# Mutating a minibinder against a LytTR family regulator

The target is a LytTR family transcriptional regulator from Eubacteriales, possibly a single domain of the full protein.

Target sequence: MKVSVIRPSSDEEDEIIFRCHTLSDDMDRLIHRLRYGEIKFAGYDEHGICTIAASDIYYFEAVDNKVFAYCKQSVYEVKERLYQLEEVIEELPFMRISKSMIVNIGKILHISPALGGRFEAVLENDEKVIISRLYVPILKNKFGVR

Starting design, an 89-residue minibinder: MRLRTLEDLARFFGVRRFRRRRGREAIIRFRSRGDIIPVEVDEAQAEEILRRLLEAYGSAEDPEAALEEFAADPERVRELVAEVREEVR

Co-folded model of the target and the binder:
Amino acid sequence: MKVSVIRPSSDEEDEIIFRCHTLSDDMDRLIHRLRYGEIKFAGYDEHGICTIAASDIYYFEAVDNKVFAYCKQSVYEVKERLYQLEEVIEELPFMRISKSMIVNIGKILHISPALGGRFEAVLENDEKVIISRLYVPILKNKFGVR
Amino acid sequence: MRLRTLEDLARFFGVRRFRRRRGREAIIRFRSRGDIIPVEVDEAQAEEILRRLLEAYGSAEDPEAALEEFAADPERVRELVAEVREEVR
Repeated sequence: MKVSVIRPSSDEEDEIIFRCHTLSDDMDRLIHRLRYGEIKFAGYDEHGICTIAASDIYYFEAVDNKVFAYCKQSVYEVKERLYQLEEVIEELPFMRISKSMIVNIGKILHISPALGGRFEAVLENDEKVIISRLYVPILKNKFGVR
Repeated sequence: MRLRTLEDLARFFGVRRFRRRRGREAIIRFRSRGDIIPVEVDEAQAEEILRRLLEAYGSAEDPEAALEEFAADPERVRELVAEVREEVR
């Protein structure tokens, strides 16, 4: 990939131009960050409140009336409920995959069929998550699978 | 995979350990083929849960299948967790 920086004339606005044969997932994430900034969440750990970048989160999971954000090596409680998180993440590469879980689609390595009309996704950290039957059609539409 | 130690069971159930202001906690993911039942407990409770499961199923002919059958029954999972929560701290 080639990167060029060109100074415009004094009467032109600054601009960023993407010249791509196709939009890769990485390029799409960059465009989202340029348009919207990186969304962050308040997480709770042993030190109190910290900020967690959306791009660091593998999934959110509801456990015993609490919600946890799982990062590569760490786990944080968040105060939002899953339905509240869905509103914040609407423009992000996250997807509800069951009544208890929202996954970062950008962290999925591959998906495969599982028993009972479900699917299994393997994440970049080798964790496995289950897409409930009700959410499988939504997942297939996201990946362009018919 | 052989299931002889508490760490073997922790790997089998994908246990995630972390620290909160109130102490060390764990999430145990009781998994069966197509379902996951996640449970949050403190670290001592997590060790006791794993110890009881290892004692009950570690010597089975197929320990992984026995653990999956256990995890497939949400009421048995809830009963074990409730017992340990009451008996440990």

Every structure and outcome here is computed rather than measured, with effects on binding estimated from models of the complex.

The binder meets the target mainly through three strands and their loops. On the first strand, R16 lies against target Y70 and V75 and forms a salt bridge with E127, F18 rests on target F68 and V75, and R19 pairs with target E46. On the second, I27 touches target F68 and Y70, while R29 reaches target Y59 and E61. The third sets I36 against target I130, P38 against target E61 and V63, and E40 beside target K66. From the fourth helix, binder R85 pairs with target D64.

Each mutant is made from the running best and compared with it. Mutations always refer to the binder.

1. I36V with E40R ranks far lower than the starting design. Both lie on the third strand, where I36 touches target I130 and E40 forms a salt bridge with target K66. The mutant has no reliably predicted pose, so its contacts are unknown. Reversing the charge beside K66 plausibly turns attraction into repulsion, though the two mutations are not separated.

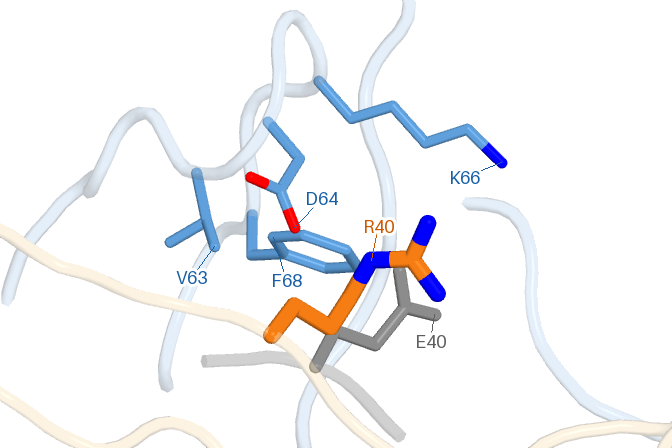
E40R beside target V63, D64, K66 and F68, with the old side chain in gray, the new one in orange and target residues in blue. In every panel, a dashed line is a polar contact in that particular model; the text follows the consensus of the predictions, so the two can differ.

2. F18L and R29F together rank far lower, and the binder cannot be placed with confidence. Phenylalanine cannot reproduce R29's hydrogen bond to target Y59 or its salt bridge with E61, and leucine offers target F68 and V75 less surface than F18 does. Either loss could be responsible.

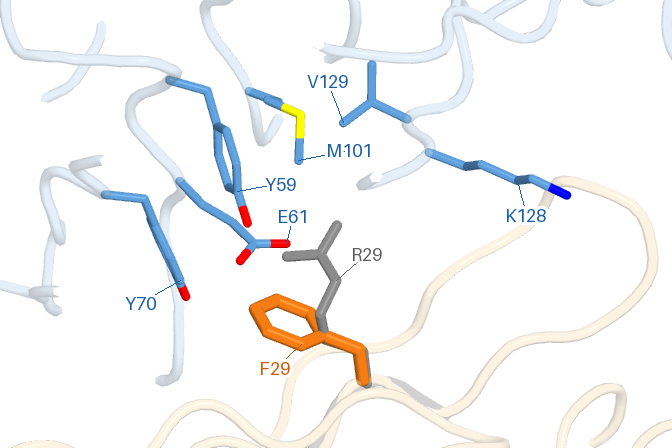
R29F, overlaid on the earlier design's pose, near target Y59, E61 and Y70.

3. The mutant carrying R16M and R29I also ranks far lower. Two arginines that pair with target E127 and E61 become hydrophobic residues, and no dependable pose emerges. This suggests that the target's strands need polar partners as well as nonpolar cover.

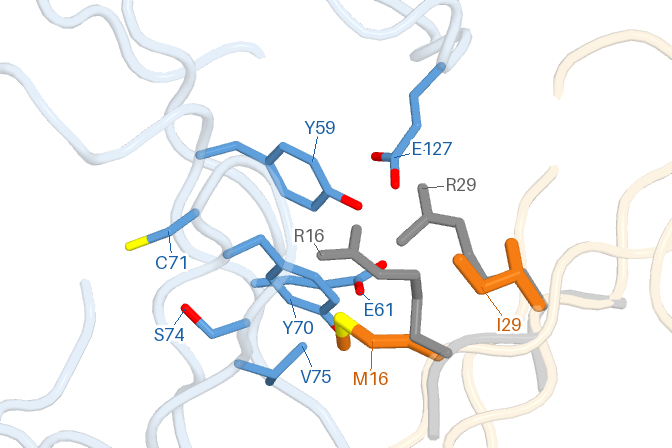
R16M and R29I, overlaid on the earlier design's pose, with target Y59, E61, Y70, V75 and E127.

4. Combining R20Y with E40R gives a far lower rank, again with an uncertain pose. In the starting design, loop residue R20 pairs with target E77 but sits near the like charge of K66. Its replacement is hard to judge here, because E40R also removes the binder's salt bridge to K66. Shared with mutant 1, that charge reversal is the natural suspect.

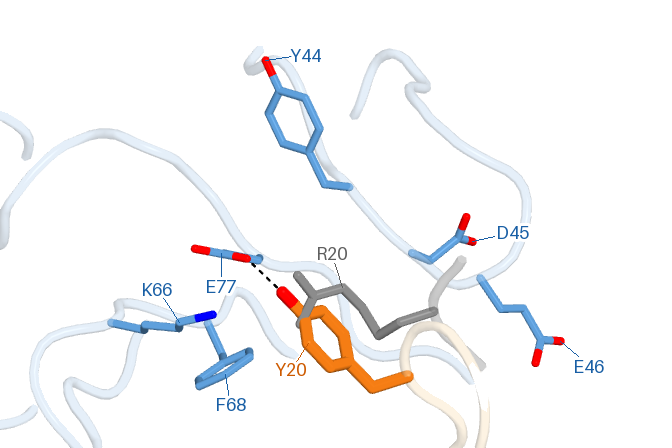
R20Y among target D45, E46, K66, F68 and E77.

5. R20S with G34D ranks higher. Serine gives up the salt bridge to target E77 and only grazes D45 and E46, but it removes a positive charge from beside target K66. Binder D34 keeps glycine's backbone hydrogen bond to target R118, while neighboring D35 loses its salt bridge to that arginine. Less repulsion may explain the gain, although neither mutation is tested alone. Both enter the running best.

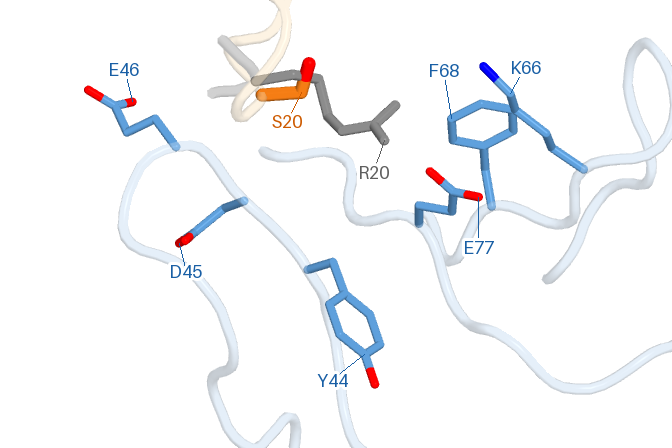
R20S with target D45, E46, K66 and E77.

6. F18M plus R21L ranks lower than the new running best. Methionine still lies on target F68 and V75, whereas L21 only brushes target D45 and E46, loosening the loop's contact with E46. Binder R19 gains a backbone hydrogen bond with E46, but this apparently cannot offset the looser loop or the exchange of a rigid ring for a flexible chain.

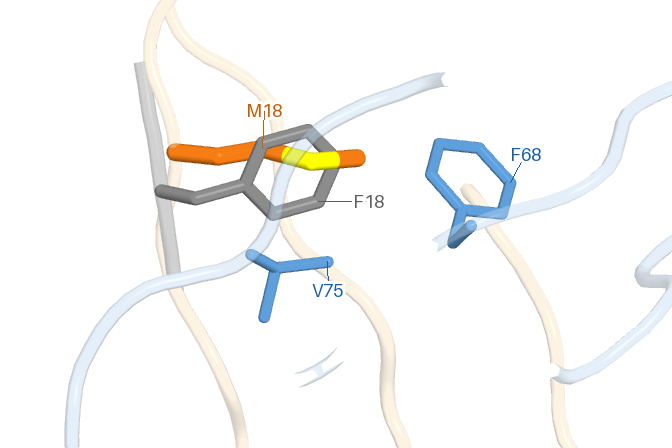
F18M against target F68 and V75.

7. With F18Y and D35V, the design ranks far lower. Tyrosine keeps the contacts with target F68 and V75, and valine loses only a marginal contact with target R118. These small changes do not explain so large a drop.

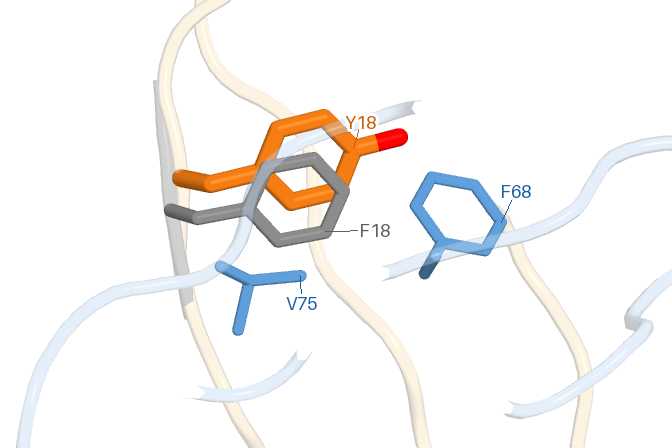
F18Y against target F68 and V75.

8. R16Q paired with R19P ranks lower. Glutamine stays against target Y70 and finds a hydrogen bond to Y59, but loses the V75 contact, the hydrogen bonds to the C71 and S74 backbone, and the E127 salt bridge. Proline touches target E46 without pairing with its charge, and generally suits strands poorly. These losses seem to outweigh a new hydrogen bond from binder R29 to target Y70.

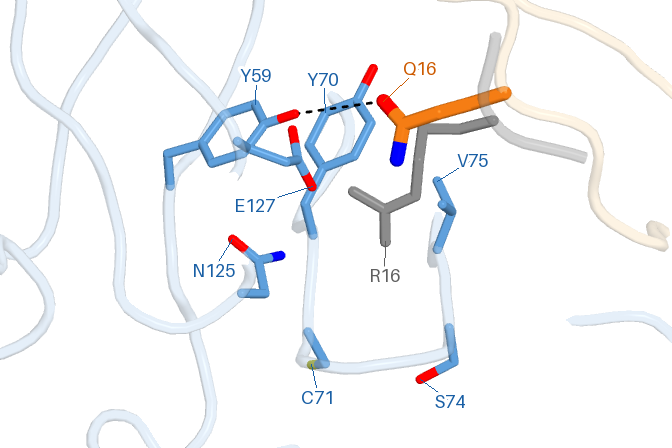
R16Q near target Y59, Y70, C71, S74, V75 and E127.

9. R19Q and R22F lower the rank. Glutamine remains against target E46 without the salt bridge. In the running best, loop residue R22 pairs with target E77 despite lying near K66, while F22 finds no lasting contact. Giving up both charge pairs may cost more than relieving the repulsion returns.

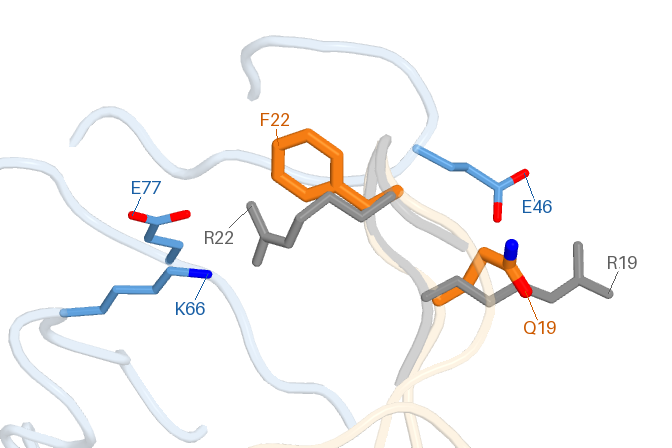
R19Q and R22F with target E46, K66 and E77.

10. R22D with D34W ranks about the same and is not carried forward. D22 has no steady partner, so both the attraction to target E77 and the repulsion from K66 disappear. W34 retains the backbone hydrogen bond to target R118 and lays its ring on L115. A gain at one loop may cancel a loss at the other, or both effects may be small.

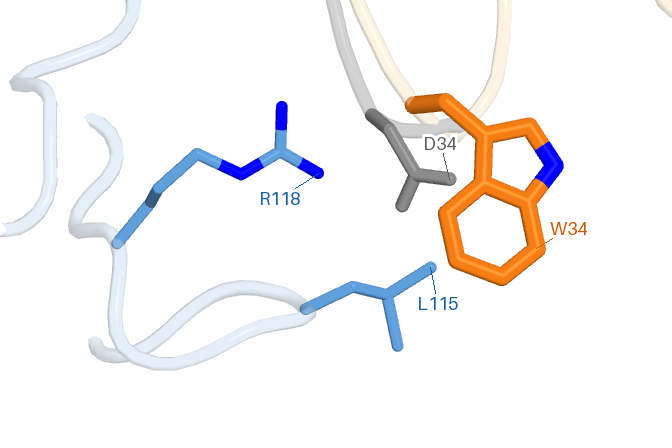
D34W beside target L115 and R118.

11. The R21K and I27A mutant ranks far lower and yields no trustworthy pose. Lysine preserves the charge of R21, which lies against target E46. Alanine is the more drastic change, removing most of the second-strand side chain that meets target F68 and Y70. Lost hydrophobic packing is the likelier cause, though R21K cannot be excluded.

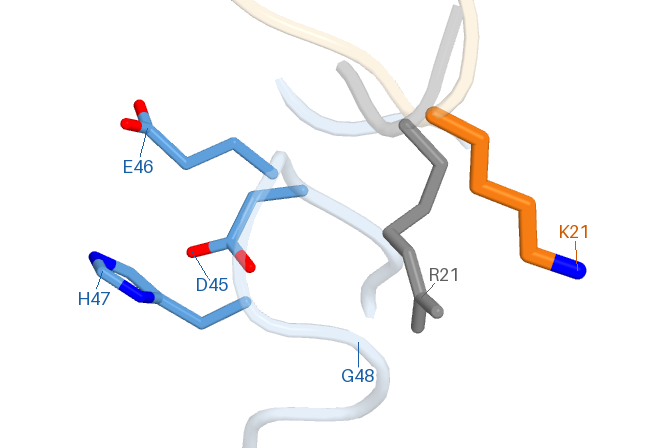
R21K, overlaid on the earlier design's pose, near target D45, E46, H47 and G48.

12. R31P together with I36V ranks higher. On the second strand, R31 has no stable target contact, while proline lightly touches target R118. Valine preserves the packing against target I130. Elsewhere, binder R29 gains hydrogen bonds to target Y59 and Y70, and the binder's S32 backbone gains one to R118, while binder I27 and R33 leave target Y70 and L115, respectively. The benefit may come from this resettling. Both mutations join the running best, and the tolerance of V36 here points further toward E40R as the problem in mutant 1.

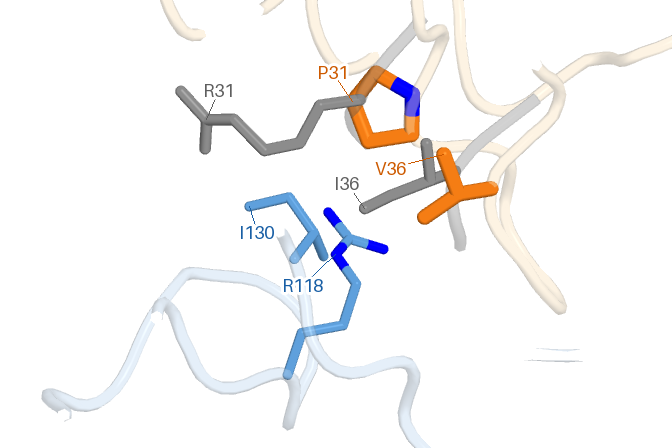
I36V and R31P with target R118 and I130, the earlier binder overlaid on the mutant's pose.

13. I37L and V39I raise the rank. On the third strand, position 37 has no steady target contact before or after, and position 39 only skims target V63 with either side chain. Direct contacts do not account for the gain, which might instead reflect packing within the binder. Both mutations are carried forward.

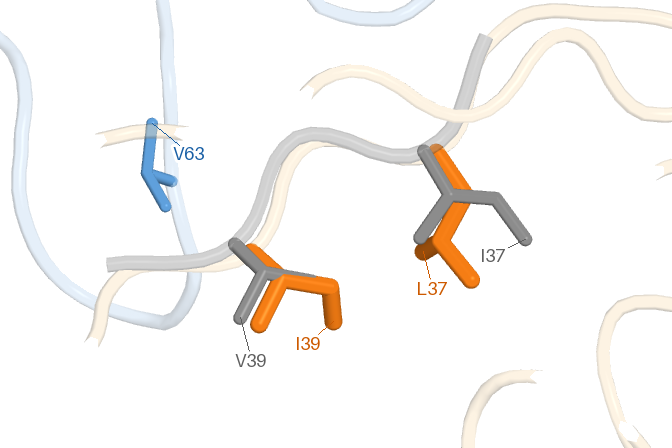
V39I and I37L near target V63.

14. D35S with P38R ranks far lower. In the running best, D35 lies against target S98 and K99 and hydrogen bonds to the K99 backbone, whereas serine merely grazes target R118. R38 adds a salt bridge to target E61 but loses proline's contact with S100. Although binder I27 gains contact with target F68, binder R29, V36 and E68 lose their packing on target Y59, I130 and L115, respectively. One new salt bridge seems poor compensation for such widespread disturbance.

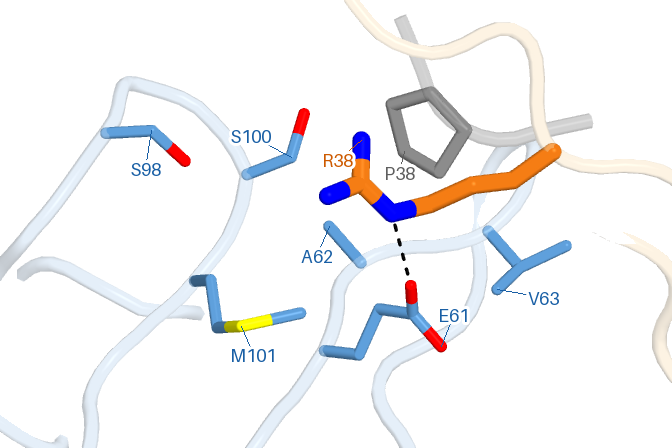
P38R among target E61, V63, S98 and S100.

15. R19Q plus E68G leaves the rank essentially unchanged. Q19 keeps touching target E46 without a salt bridge, and glycine in the third helix gives up E68's contacts with target L115 and R118. New hydrogen bonds may compensate, running from binder R16 to the target backbone at C71 and S74, and from binder R21 to that at D45. Binder E40 also no longer sits close to the like charge of target D64. Neither mutation is kept.

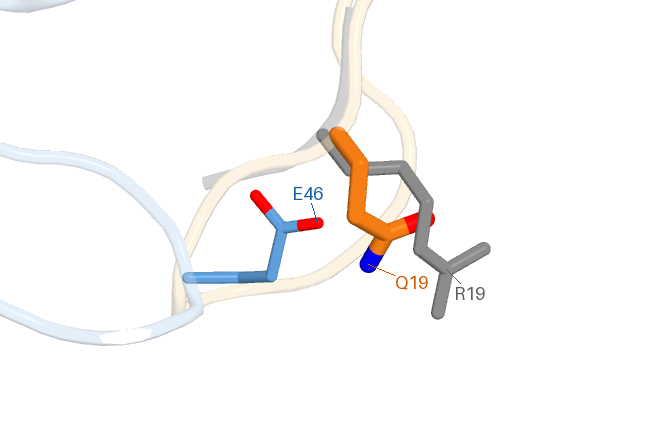
R19Q beside target E46.

16. S32Q and P38M rank far lower, with no clear placement of the binder. Loop residue S32 bonds to target R118 through its backbone, and P38 fits against target E61, V63 and S100. As in mutant 14, a long side chain replaces the compact proline, which hints at limited room, but each case includes another mutation.

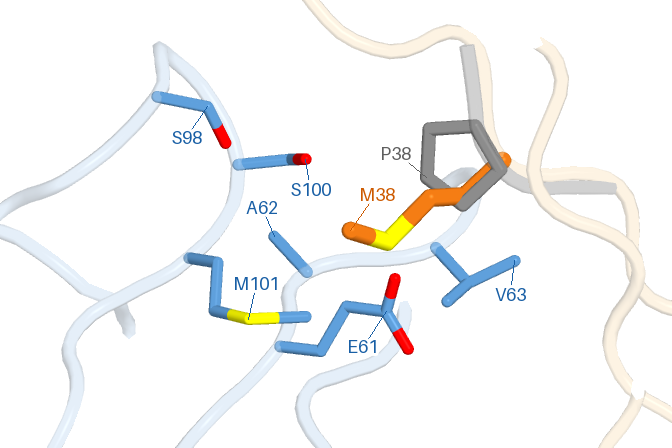
P38M, overlaid on the earlier design's pose, with target E61, V63 and S100.

17. R29Q combined with R85F ranks far lower. Glutamine leaves target Y59, Y70 and E61 for hydrogen bonds to the K128 and I130 backbone, and F85 loses the salt bridge to target D64. The pose shifts, with binder R16 abandoning target Y70, V75 and E127 to pair with E61. One or both of the replaced arginines probably help hold the binder in register.

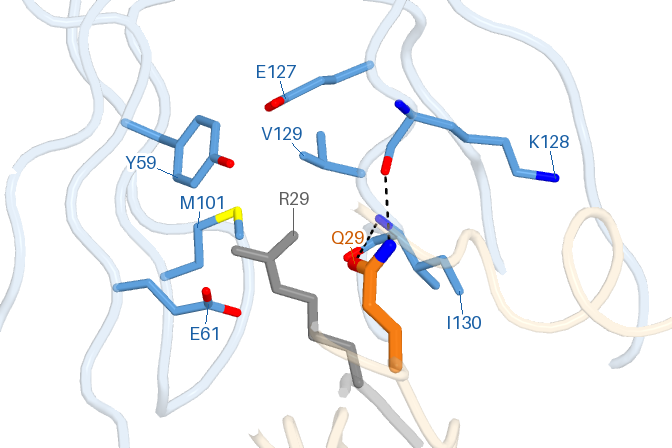
R29Q near target Y59, E61, K128 and I130.

18. The mutant with S20Y and R29H ranks far lower. Where serine only brushes target E46, Y20 lies on target F68 and E77 and hydrogen bonds to E77, while binder R21 loses its E46 contact. Histidine hydrogen bonds to target E61 but lacks arginine's salt bridge and its bonds to Y59 and Y70. The shorter, largely neutral side chain is a likely cause, consistent with the other replacements of R29.

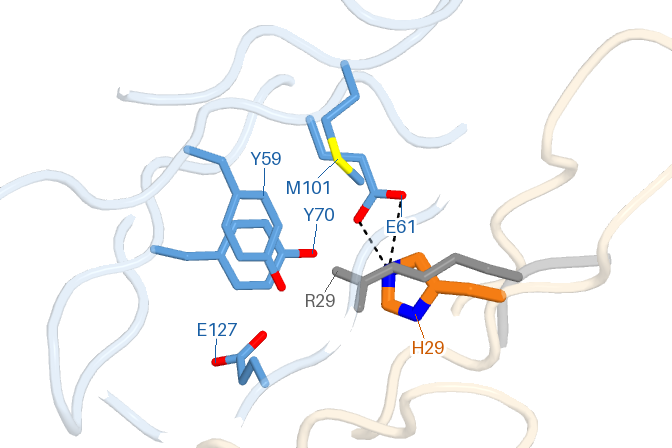
R29H with target Y59, E61 and Y70.

The best design overall is mutant 13, which carries R20S, R31P, G34D, I36V, I37L and V39I. It ranks far higher than the starting design, and its interface is predicted with confidence.

Final sequence: MRLRTLEDLARFFGVRRFRSRRGREAIIRFPSRDDVLPIEVDEAQAEEILRRLLEAYGSAEDPEAALEEFAADPERVRELVAEVREEVR

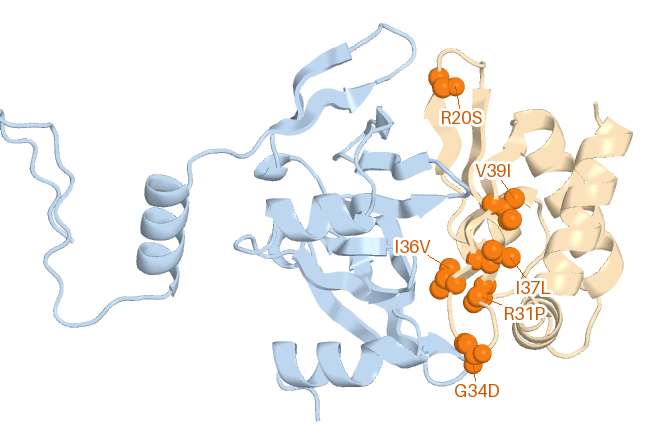
The whole final complex, with the target in pale blue, the binder in pale orange and side chains that differ from the start as orange spheres.

Against this target, the predictions favor hydrophobic packing flanked by matched charges. Binder position 29 is best served by arginine, which reaches target Y59, Y70 and E61 at once. Every mutant replacing it ranks far lower, though always alongside a second mutation. The models also favor R16 for target Y70, V75 and E127, phenylalanine at 18 for target F68 and V75, a sizable hydrophobic residue at 27, compact proline at 38, and an acid at 40 facing target K66. Binder D35 against target S98 and K99, V36 on target I130, and R85 paired with target D64 extend that surface. The salt bridges of binder R19, R22 and E68 appear more dispensable.

The predicted gains come from paired changes around these anchors: serine at 20 with aspartate at 34, proline at 31 with valine at 36, and leucine at 37 with isoleucine at 39. The predictions argue against adding positive charge near target K66, placing long side chains at binder position 38, trimming position 27 to alanine, or trading the polar networks of R16 and R29 for hydrophobic bulk.